The starting design was an 85-residue helical minibinder directed at an RHS repeat domain-containing protein from Escherichia coli, possibly a single domain of it. It had no reliably defined position on the target. All structures and binding effects described here were predicted, and none was measured.

Target sequence: KKEHTDGSVTQSQFDAVGRLKTQTDAAGRTTEYSPDVVTGLITRITTPDGRASAFYYNPHSDFPCATEDATGSRKTMTWSRYGQLLSFTNCSGYVTRYDRQLTSATG

Starting binder sequence: SEEVQRLLEIAGRMPNILANLGPSEASEVLKGEIKRLISIAREVKEEKDAKDHGEAALSILKIALPNQSEEIKKLIEEFEKEVNN

Backbone model:
């Protein structure tokens, strides 16, 4: 069991493999983190008021391809194999694209 | 610009930072990453897409980092001010 103690303490719980599961503040308010059981990436976060948000991932990427906040506002992103942002779509559907090379040959 | 893109690239790593680091190490890395976001937001605030990207990054931070330390909370508030500025 580990604690942060600096006068504004939150208390954290971890699962058997060391992944963050919850954080509880001094007032007893708890945030829950839901990791993907295979990848360990956080897919869902539930705040103390019960509002939940989500992160979505492509199968071989550690970067979220979509986020969705508790109000249902959804943003999507595409990424290169090297972690460079290629496009971003805001919750209104507006798309921004970036001129990037998609190969490792660029130095 | 590349710096506007970095807002989302940095924010997109936050769930992984939380998943892979212990509490003390996560706190230090998170502080550094949020300070980078603040600096970038100041540099790109006049660019057309900066607000959209900043709002998305801020949304990710608020989703990923609720009820962290007061220091992280203040940094997130500072970033929010820069995005709205």
């Amino acid at each position: 069991k580990k604690e942060h103690t600096d006068g504004s303490v939150t208390q954290s719980q971890f699962d058997a493999v060391g992944r963050l599961k919850t954080q509880t503040d001094a007032a007893g308010r708890t945030t829950e983190y839901s990791p993907d059981v295979v990848t360990g990436l956080i897919t869902r976060i539930t705040t103390p008021d019960g509002r939940a948000s989500a992160f979505y991932y492509n199968p071989h990427s550690d970067f979220p391809c979509a986020t969705e906040d508790a109000t249902g506002s959804r943003k999507t992103m595409t990424w290169s194999r090297y972690g460079q942002l290629l496009s971003f779509t805001n919750c209104s559907g507006y798309v921004t694209r970036y001129d990037r090379q998609l190969t490792s040959a660029t130095g | 610009s590349e710096e506007v893109q970095r807002l989302l690239e940095i924010a997109g790593r936050m769930p992984n930072i939380l998943a892979n680091l212990g509490p003390s190490e996560a706190s230090e890395v998170l502080k550094g990453e949020i300070k980078r976001l603040i600096s970038i937001a100041r540099e790109v605030k006049e660019e057309k897409d900066a607000k959209d990207h900043g709002e998305a990054a801020l949304s990710i931070l608020k989703i990923a980092l609720p009820n962290q330390s007061e220091e992280i909370k203040k940094l997130i508030e500072e970033f929010e001010k820069e995005v709205n500025n």

Each step made replacements in the binder and was compared with the reference, the best design up to that point. Target residues are identified as such, and all others belong to the binder.

## Step 1: positions 59 and 60

S59->K + I60->T altered neighbouring residues in helix 3, neither with defined contacts. What the pair produced was weaker predicted binding. The variant also lacked a dependable placement, so contacts could not explain the decline.

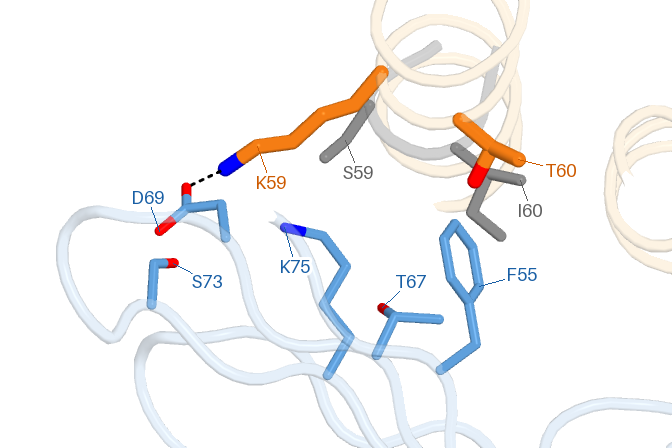
S59->K + I60->T near target F55, D69 and K75, with old side chains in gray, new ones in orange and target residues in blue. Throughout, dashed lines are the polar contacts of just the one model drawn; some don't hold up in repeat predictions, and the text doesn't count them.

## Step 2: positions 15 and 60

Here P15->Y + I60->Q was examined, at sites in helices 1 and 3 with no established partners. Modelled binding was diminished. The binder's position remained uncertain, leaving the cause unresolved.

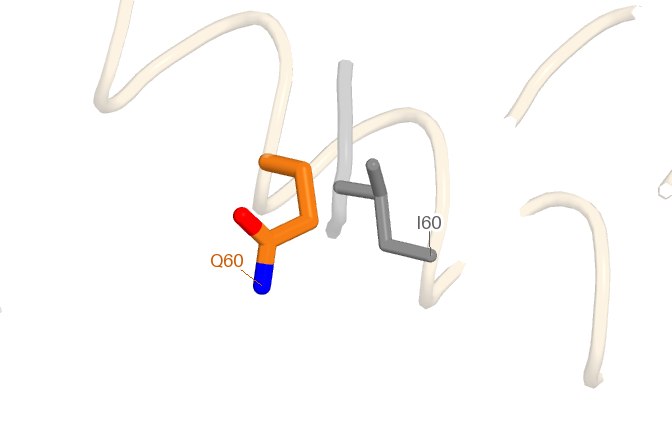
I60->Q, with the old binder laid onto the new pose and no target residue near enough to draw.

## Step 3: positions 5, 15 and 70

Q5->E + P15->L + E70->M changed two residues in helix 1 and one in helix 4, none with assignable contacts. The combination weakened predicted affinity. No credible interface emerged to show why.

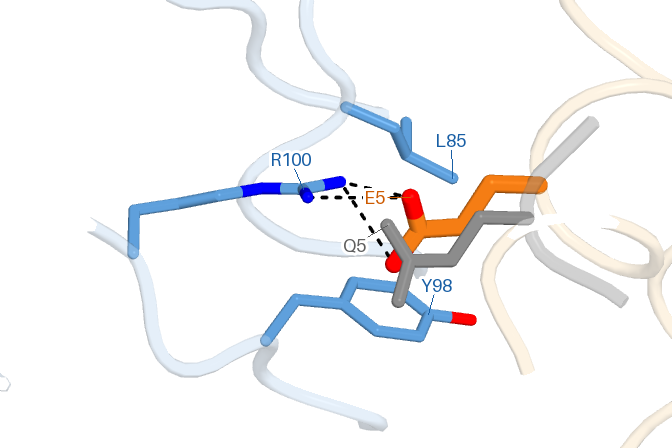
Q5->E with target L85, Y98 and R100.

## Step 4: positions 15, 19, 21 and 56

P15->A + A19->K + L21->I + A56->F spanned helix 1, the following loop and helix 3, where contacts were likewise undefined. In their presence, computed binding appeared diminished. The binder again failed to settle, and no single replacement could be blamed.

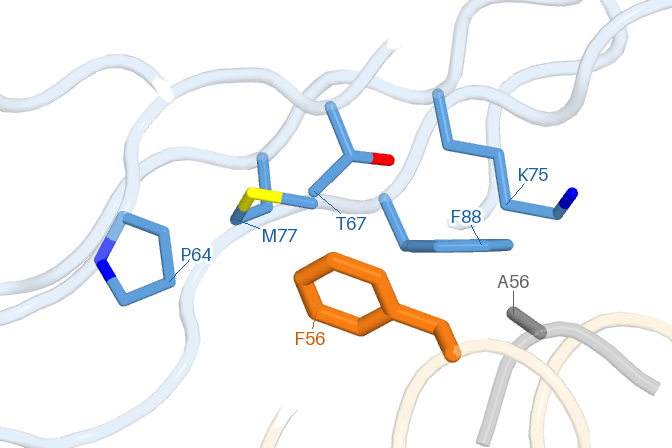
A56->F with target P64, K75, M77 and F88.

## Step 5: positions 24, 66 and 68

S24->F + P66->V + Q68->H affected helix 2 and the loop after helix 3, with no known partners for the old residues. The result was weaker predicted binding. Without a trustworthy pose no cause could be assigned, and the starting design remained the reference.

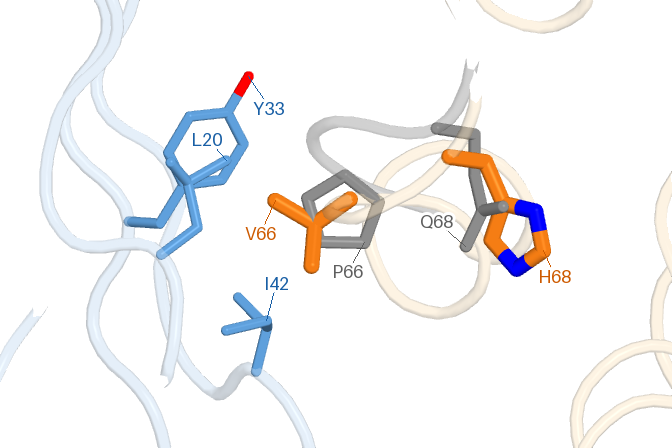
P66->V + Q68->H near target L20, Y33 and I42, with the old binder laid onto the new pose.

## Step 6: positions 25 and 52

Here E25->K + D52->N was examined, replacing acidic residues in helices 2 and 3 whose contacts were undefined. Predicted binding was enhanced, and the variant became the reference.

The binder now adopted a defined pose. N52 lay against target F88 and hydrogen-bonded to target N90, while K25 had no persistent partner. A neutral amide probably tolerated burial beside an aromatic ring better than a carboxylate, although neither replacement was tested alone.

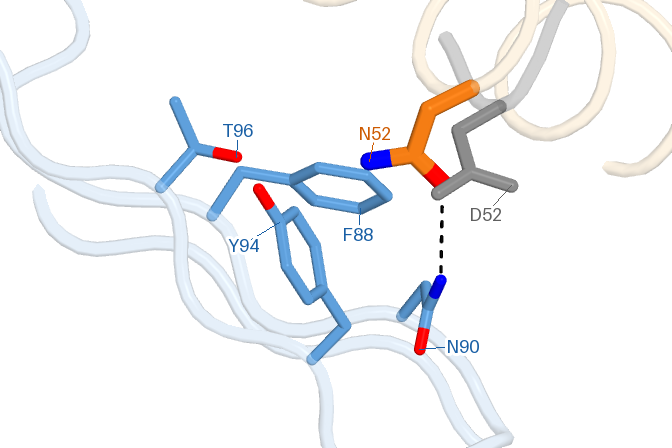
D52->N with target F88, N90, Y94 and T96.

## Step 7: position 59

S59->T added a methyl group to a helix 3 serine that hydrogen-bonded to target K75. It weakened predicted affinity, and the pose became uncertain. Threonine retains the hydroxyl, so its branched shape, which is less suited to helices, was a plausible cause.

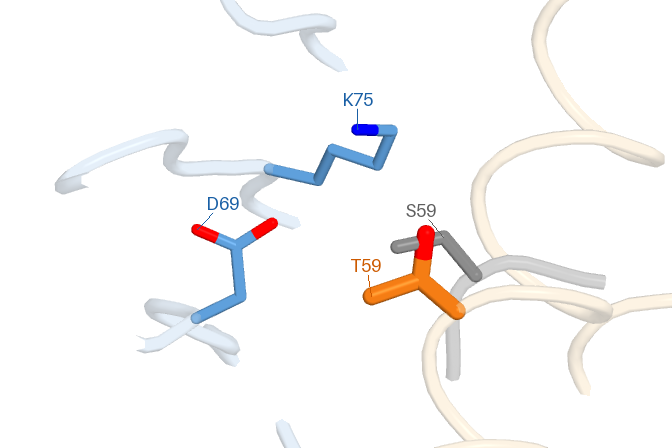
S59->T with target D69 and K75.

## Step 8: position 69

S69->P replaced a loop residue with no lasting target contact. In its presence, modelled binding appeared essentially unaffected. The proline also stayed clear of the target, consistent with a peripheral site, and the reference was retained.

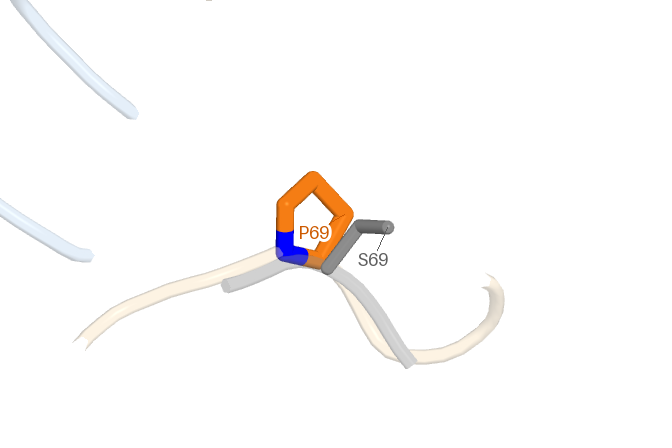
S69->P, with no target residue near enough to draw.

## Step 9: positions 12, 16, 67 and 69

This step combined G12->A + N16->K + N67->G + S69->P. In helix 1, G12 grazed target P64, while N16 rested on target L41 and hydrogen-bonded to target Y57 and the backbone of target I42. In the loop, N67 hydrogen-bonded to the backbone of target Q23, and S69 was free. The set produced tighter predicted binding and became the reference.

A12 nestled against target F63, P64 and W79. K16 kept the contact with target L41 and formed a salt bridge with target D62. G67 and P69 touched the target only lightly, and contacts from L18, A19 and P23 to target Y33 and L20 were lost. The added methyl in a nonpolar patch and the new charge pair probably outweighed these losses and the forfeited hydrogen bonds, but neither was isolated.

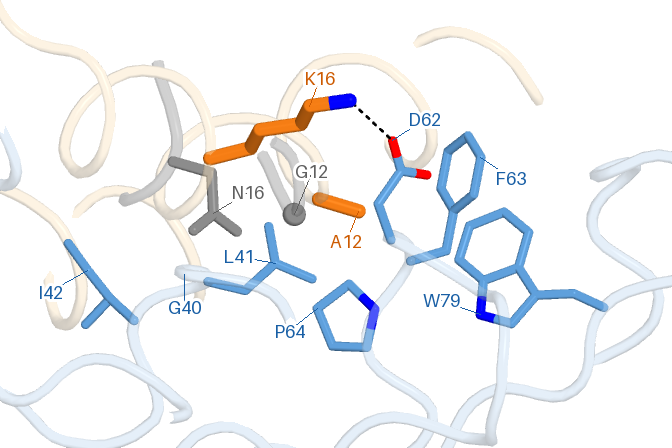
N16->K + G12->A with target L41, D62, F63, P64 and W79.

## Step 10: positions 16, 24, 67 and 68

Here K16->R + S24->H + G67->K + Q68->E was examined. K16 engaged target L41 and D62, S24 was free, G67 skimmed target Q23, T31 and Y33, and Q68 hydrogen-bonded to target Q23. Predicted binding was greatly diminished, and the binder lost its defined placement. Arginine may have fitted the lysine site poorly, or the loop may have needed glycine's flexibility, but these effects could not be separated.

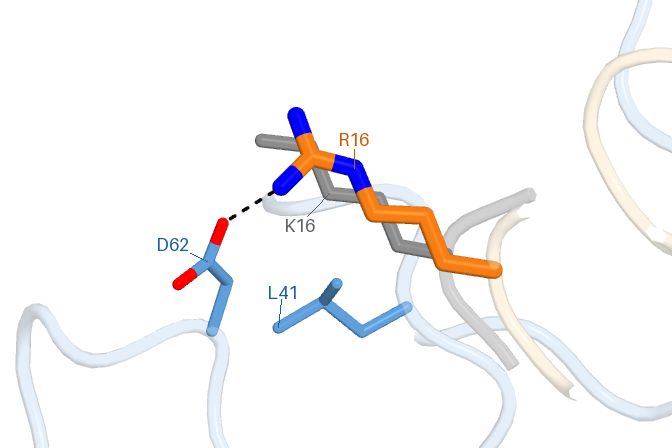
K16->R with target L41 and D62.

## Step 11: positions 12, 23, 25 and 69

In A12->G + P23->S + K25->S + P69->S, only A12 had substantial contacts, with target F63, P64 and W79. P69 brushed target V9, and the two helix 2 residues had no steady partner. The set sharply weakened predicted affinity and left no reliable pose. Removing the methyl at position 12, which also made helix 1 less stable in principle, was a likely contributor, though the other replacements may have mattered.

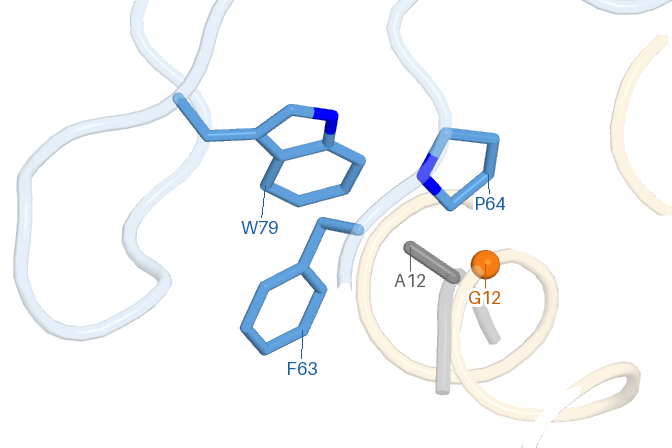
A12->G with target F63, P64 and W79.

## Step 12: positions 27, 53 and 56

S27->E + H53->I + A56->G changed a non-contacting helix 2 serine and two helix 3 residues, H53 against target T96 and A56 against target F88. In their presence, computed binding appeared about the same, and the reference was kept.

I53 reached target F88, T96 and Y98, and N52 gained contact with target Y94. G56 only grazed target F88, and E27 stayed free. Broader packing by isoleucine may have offset the loss of the alanine methyl.

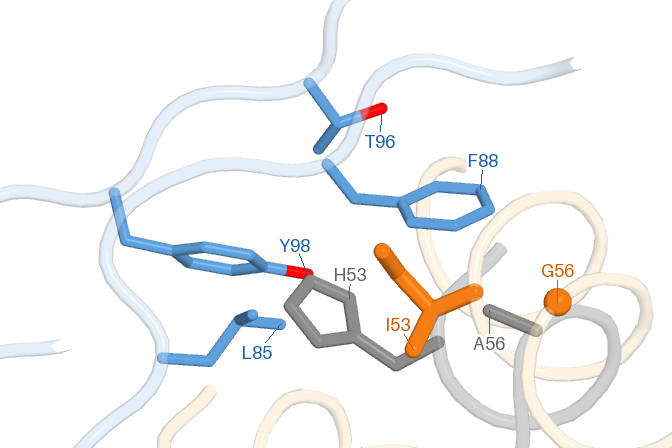
H53->I + A56->G with target L85, F88, T96 and Y98.

## Step 13: positions 2, 8, 21 and 24

E2->A + L8->K + L21->R + S24->T included one interface residue, L8 in helix 1, which lay against target L85 and F88. The other three had no stable target contacts. What the set produced was much weaker predicted binding, with no dependable pose. Placing a charge against two hydrophobic side chains was the most plausible cause, although L8->K was not tested separately.

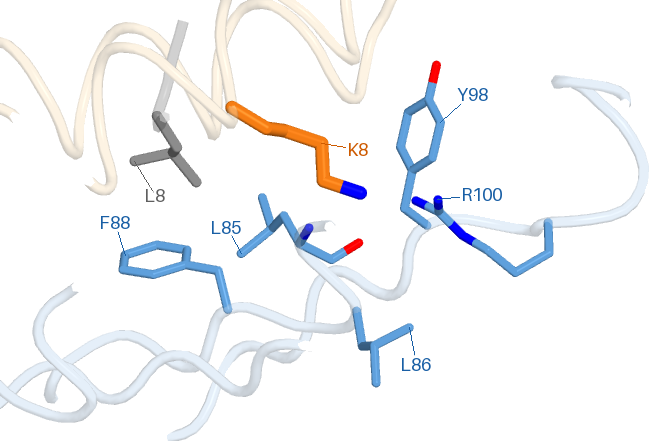
L8->K with target L85, F88 and Y98, the variant being laid onto the earlier design's pose.

## Step 14: positions 19, 21 and 63

Here A19->G + L21->E + I63->L was examined. A19 in helix 1 contacted target I42, the loop residue L21 had no partner, and I63 in helix 3 covered target S53, F55 and D69. Modelled binding was diminished.

G19 merely brushed target G40 and I42, and E21 stayed free. L63 still met target S53 and D69 and gained a backbone hydrogen bond with that serine, but no longer reached target F55. Thinner hydrophobic packing at both sites probably accounted for the decline.

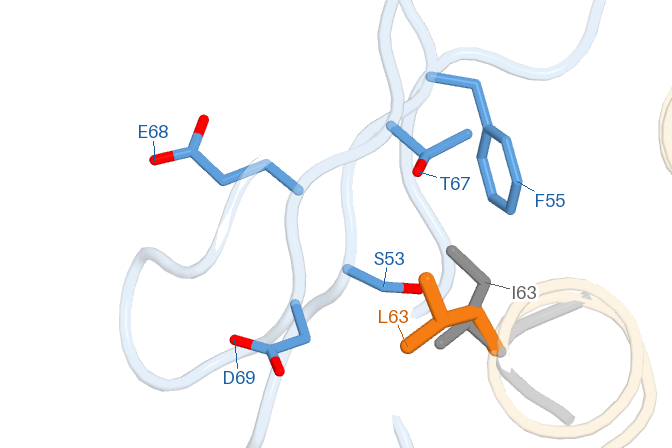
I63->L with target S53, F55, T67 and D69.

## Step 15: positions 20, 53 and 56

N20->R + H53->I + A56->G joined a replacement at a non-contacting helix 1 residue to the helix 3 pair from step 12. H53 had touched target T96, and A56 target F88. The combination improved predicted affinity and was carried forward.

R20 formed a salt bridge with target D62. I53 sat against target F88 and T96, while G56 lightly touched target K75 and F88. Elsewhere, Q5 hydrogen-bonded to the backbone of target L85, E9 met target Q84, and I60 met target F55. Because the helix 3 pair had brought no gain alongside S27->E, the additional positive charge at target D62 was the likeliest source of improvement.

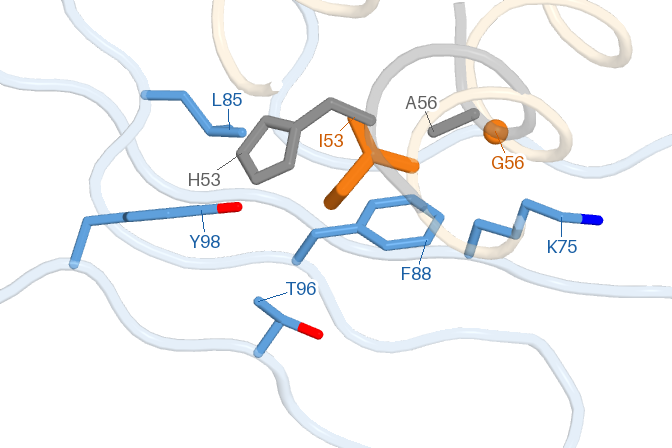
H53->I + A56->G with target K75, F88, T96 and Y98.

## Step 16: position 22

G22->S replaced a residue in the loop between helices 1 and 2 that had no steady target contact. In its presence, predicted binding appeared enhanced, and the variant became the reference. S22 did not engage the target either, but R20 now packed against target D62 in addition to the salt bridge. Serine may have steadied the loop, although the contacts offered only this indirect clue.

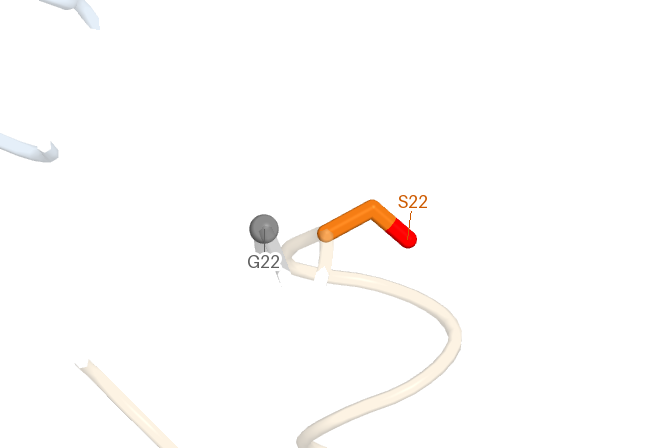
G22->S, with no target residue near enough to draw.

## Step 17: positions 27 and 59

S27->E + S59->T changed a free helix 2 serine and the helix 3 serine that now rested against target K75. The pair produced weaker predicted binding.

E27 made no contact, and T59 both touched and hydrogen-bonded to target K75. L8 and I63 gained contacts with target M77 and T67, respectively, but A12 lost target P64. These shifts did not clearly explain the result. Threonine was the stronger suspect, since it had been unfavorable alone in step 7.

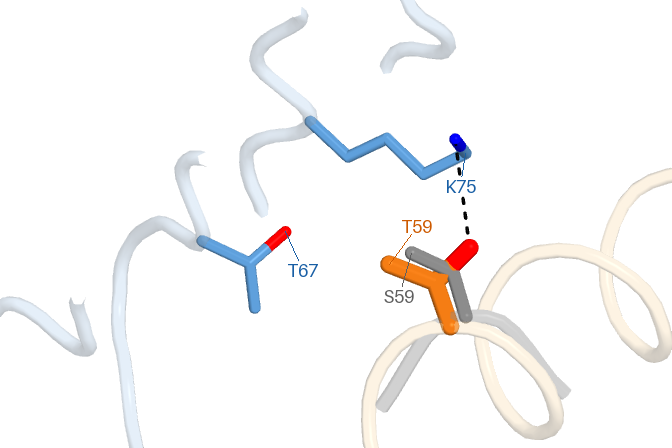
S59->T with target T67 and K75.

## Step 18: positions 19, 52, 68 and 69

Here A19->G + N52->P + Q68->E + P69->E was examined. A19 contacted target I42, and N52 lay on target F88 with hydrogen bonds to target N90 and T96. Q68 hydrogen-bonded to target Q23, and P69 grazed target T10. Computed binding was greatly diminished.

P52 lost both hydrogen bonds and, like G19, kept only marginal contacts, whereas the two glutamates preserved the loop's interactions. P15 and K16 gained contacts with target I42 and L41, but E9 lost target Q84 and L85, and L18 lost target I42. Proline, which lacks the amide side chain and can distort a helix, probably contributed heavily, though it was not isolated.

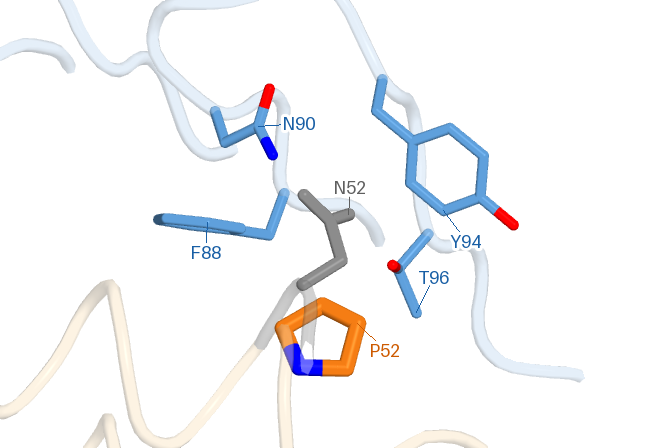
N52->P with target F88, N90, Y94 and T96.

## Step 19: positions 5, 16 and 64

Q5->K + K16->R + A64->M involved three interface residues. In helix 1, Q5 lay against target Y98 and K16 was salt-bridged to target D62, while A64 in helix 3 touched target F55. The set weakened predicted affinity and was not kept.

K5 extended to target L85 and M64 retained target F55, but R16 touched target D62 without a salt bridge. A12, R20 and P66 lost packing against target P64, D62 and I45, respectively, while L8, L18 and I63 gained contacts. Together with step 10, this suggested that lysine suited position 16 better than arginine, although both tests included other replacements.

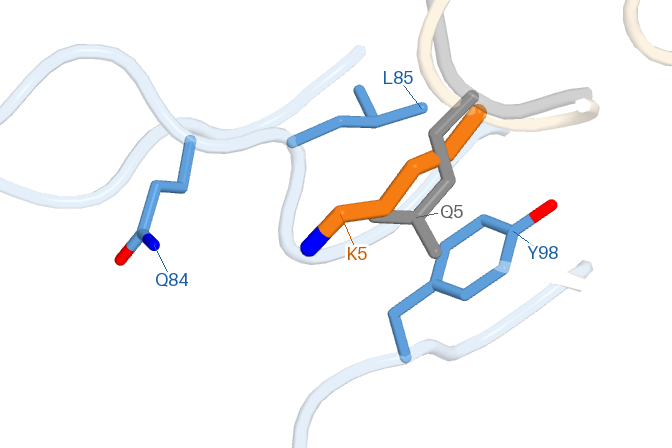
Q5->K with target Q84, L85 and Y98.

## Final design and target preferences

The best design was the reference from step 16, carrying G12->A + N16->K + N20->R + G22->S + E25->K + D52->N + H53->I + A56->G + N67->G + S69->P. Its predicted binding was far better than that of the starting design, and its modelled interface was well defined.

Final binder sequence: SEEVQRLLEIAARMPKILARLSPSKASEVLKGEIKRLISIAREVKEEKDAKNIGEGALSILKIALPGQPEEIKKLIEEFEKEVNN

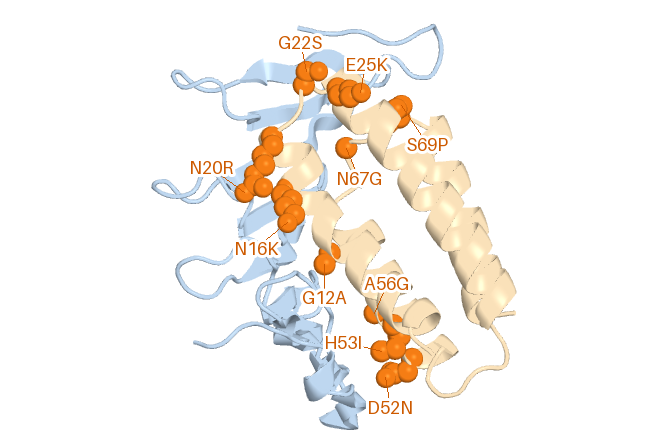
The final complex, with the target in pale blue, the binder in pale orange and side chains that differ from the start as orange spheres.

The predictions favored an interface carried by helices 1 and 3 across the target's strands and adjoining loops. In helix 1, they favored a hydrophobic residue at position 8 for target L85 and F88, and small nonpolar side chains at 12 for target P64 and W79 and at 19 for target I42. Target D62 was best served by two positive charges, lysine at 16 and arginine at 20. Serine was preferred to glycine in the adjacent loop at 22.

In helix 3, the predictions favored a neutral amide at 52 for target F88, N90 and T96, and serine at 59 beside target K75. Isoleucine at 53 was accepted together with glycine at 56. P15, I60, I63 and A64 formed a nonpolar cluster around target F55.

The clearest replacement to avoid was threonine at 59. On evidence from combined replacements, the predictions also disfavored a charge at 8, glycine at 12 or 19, arginine at 16, aspartate or proline at 52, and leucine at 63.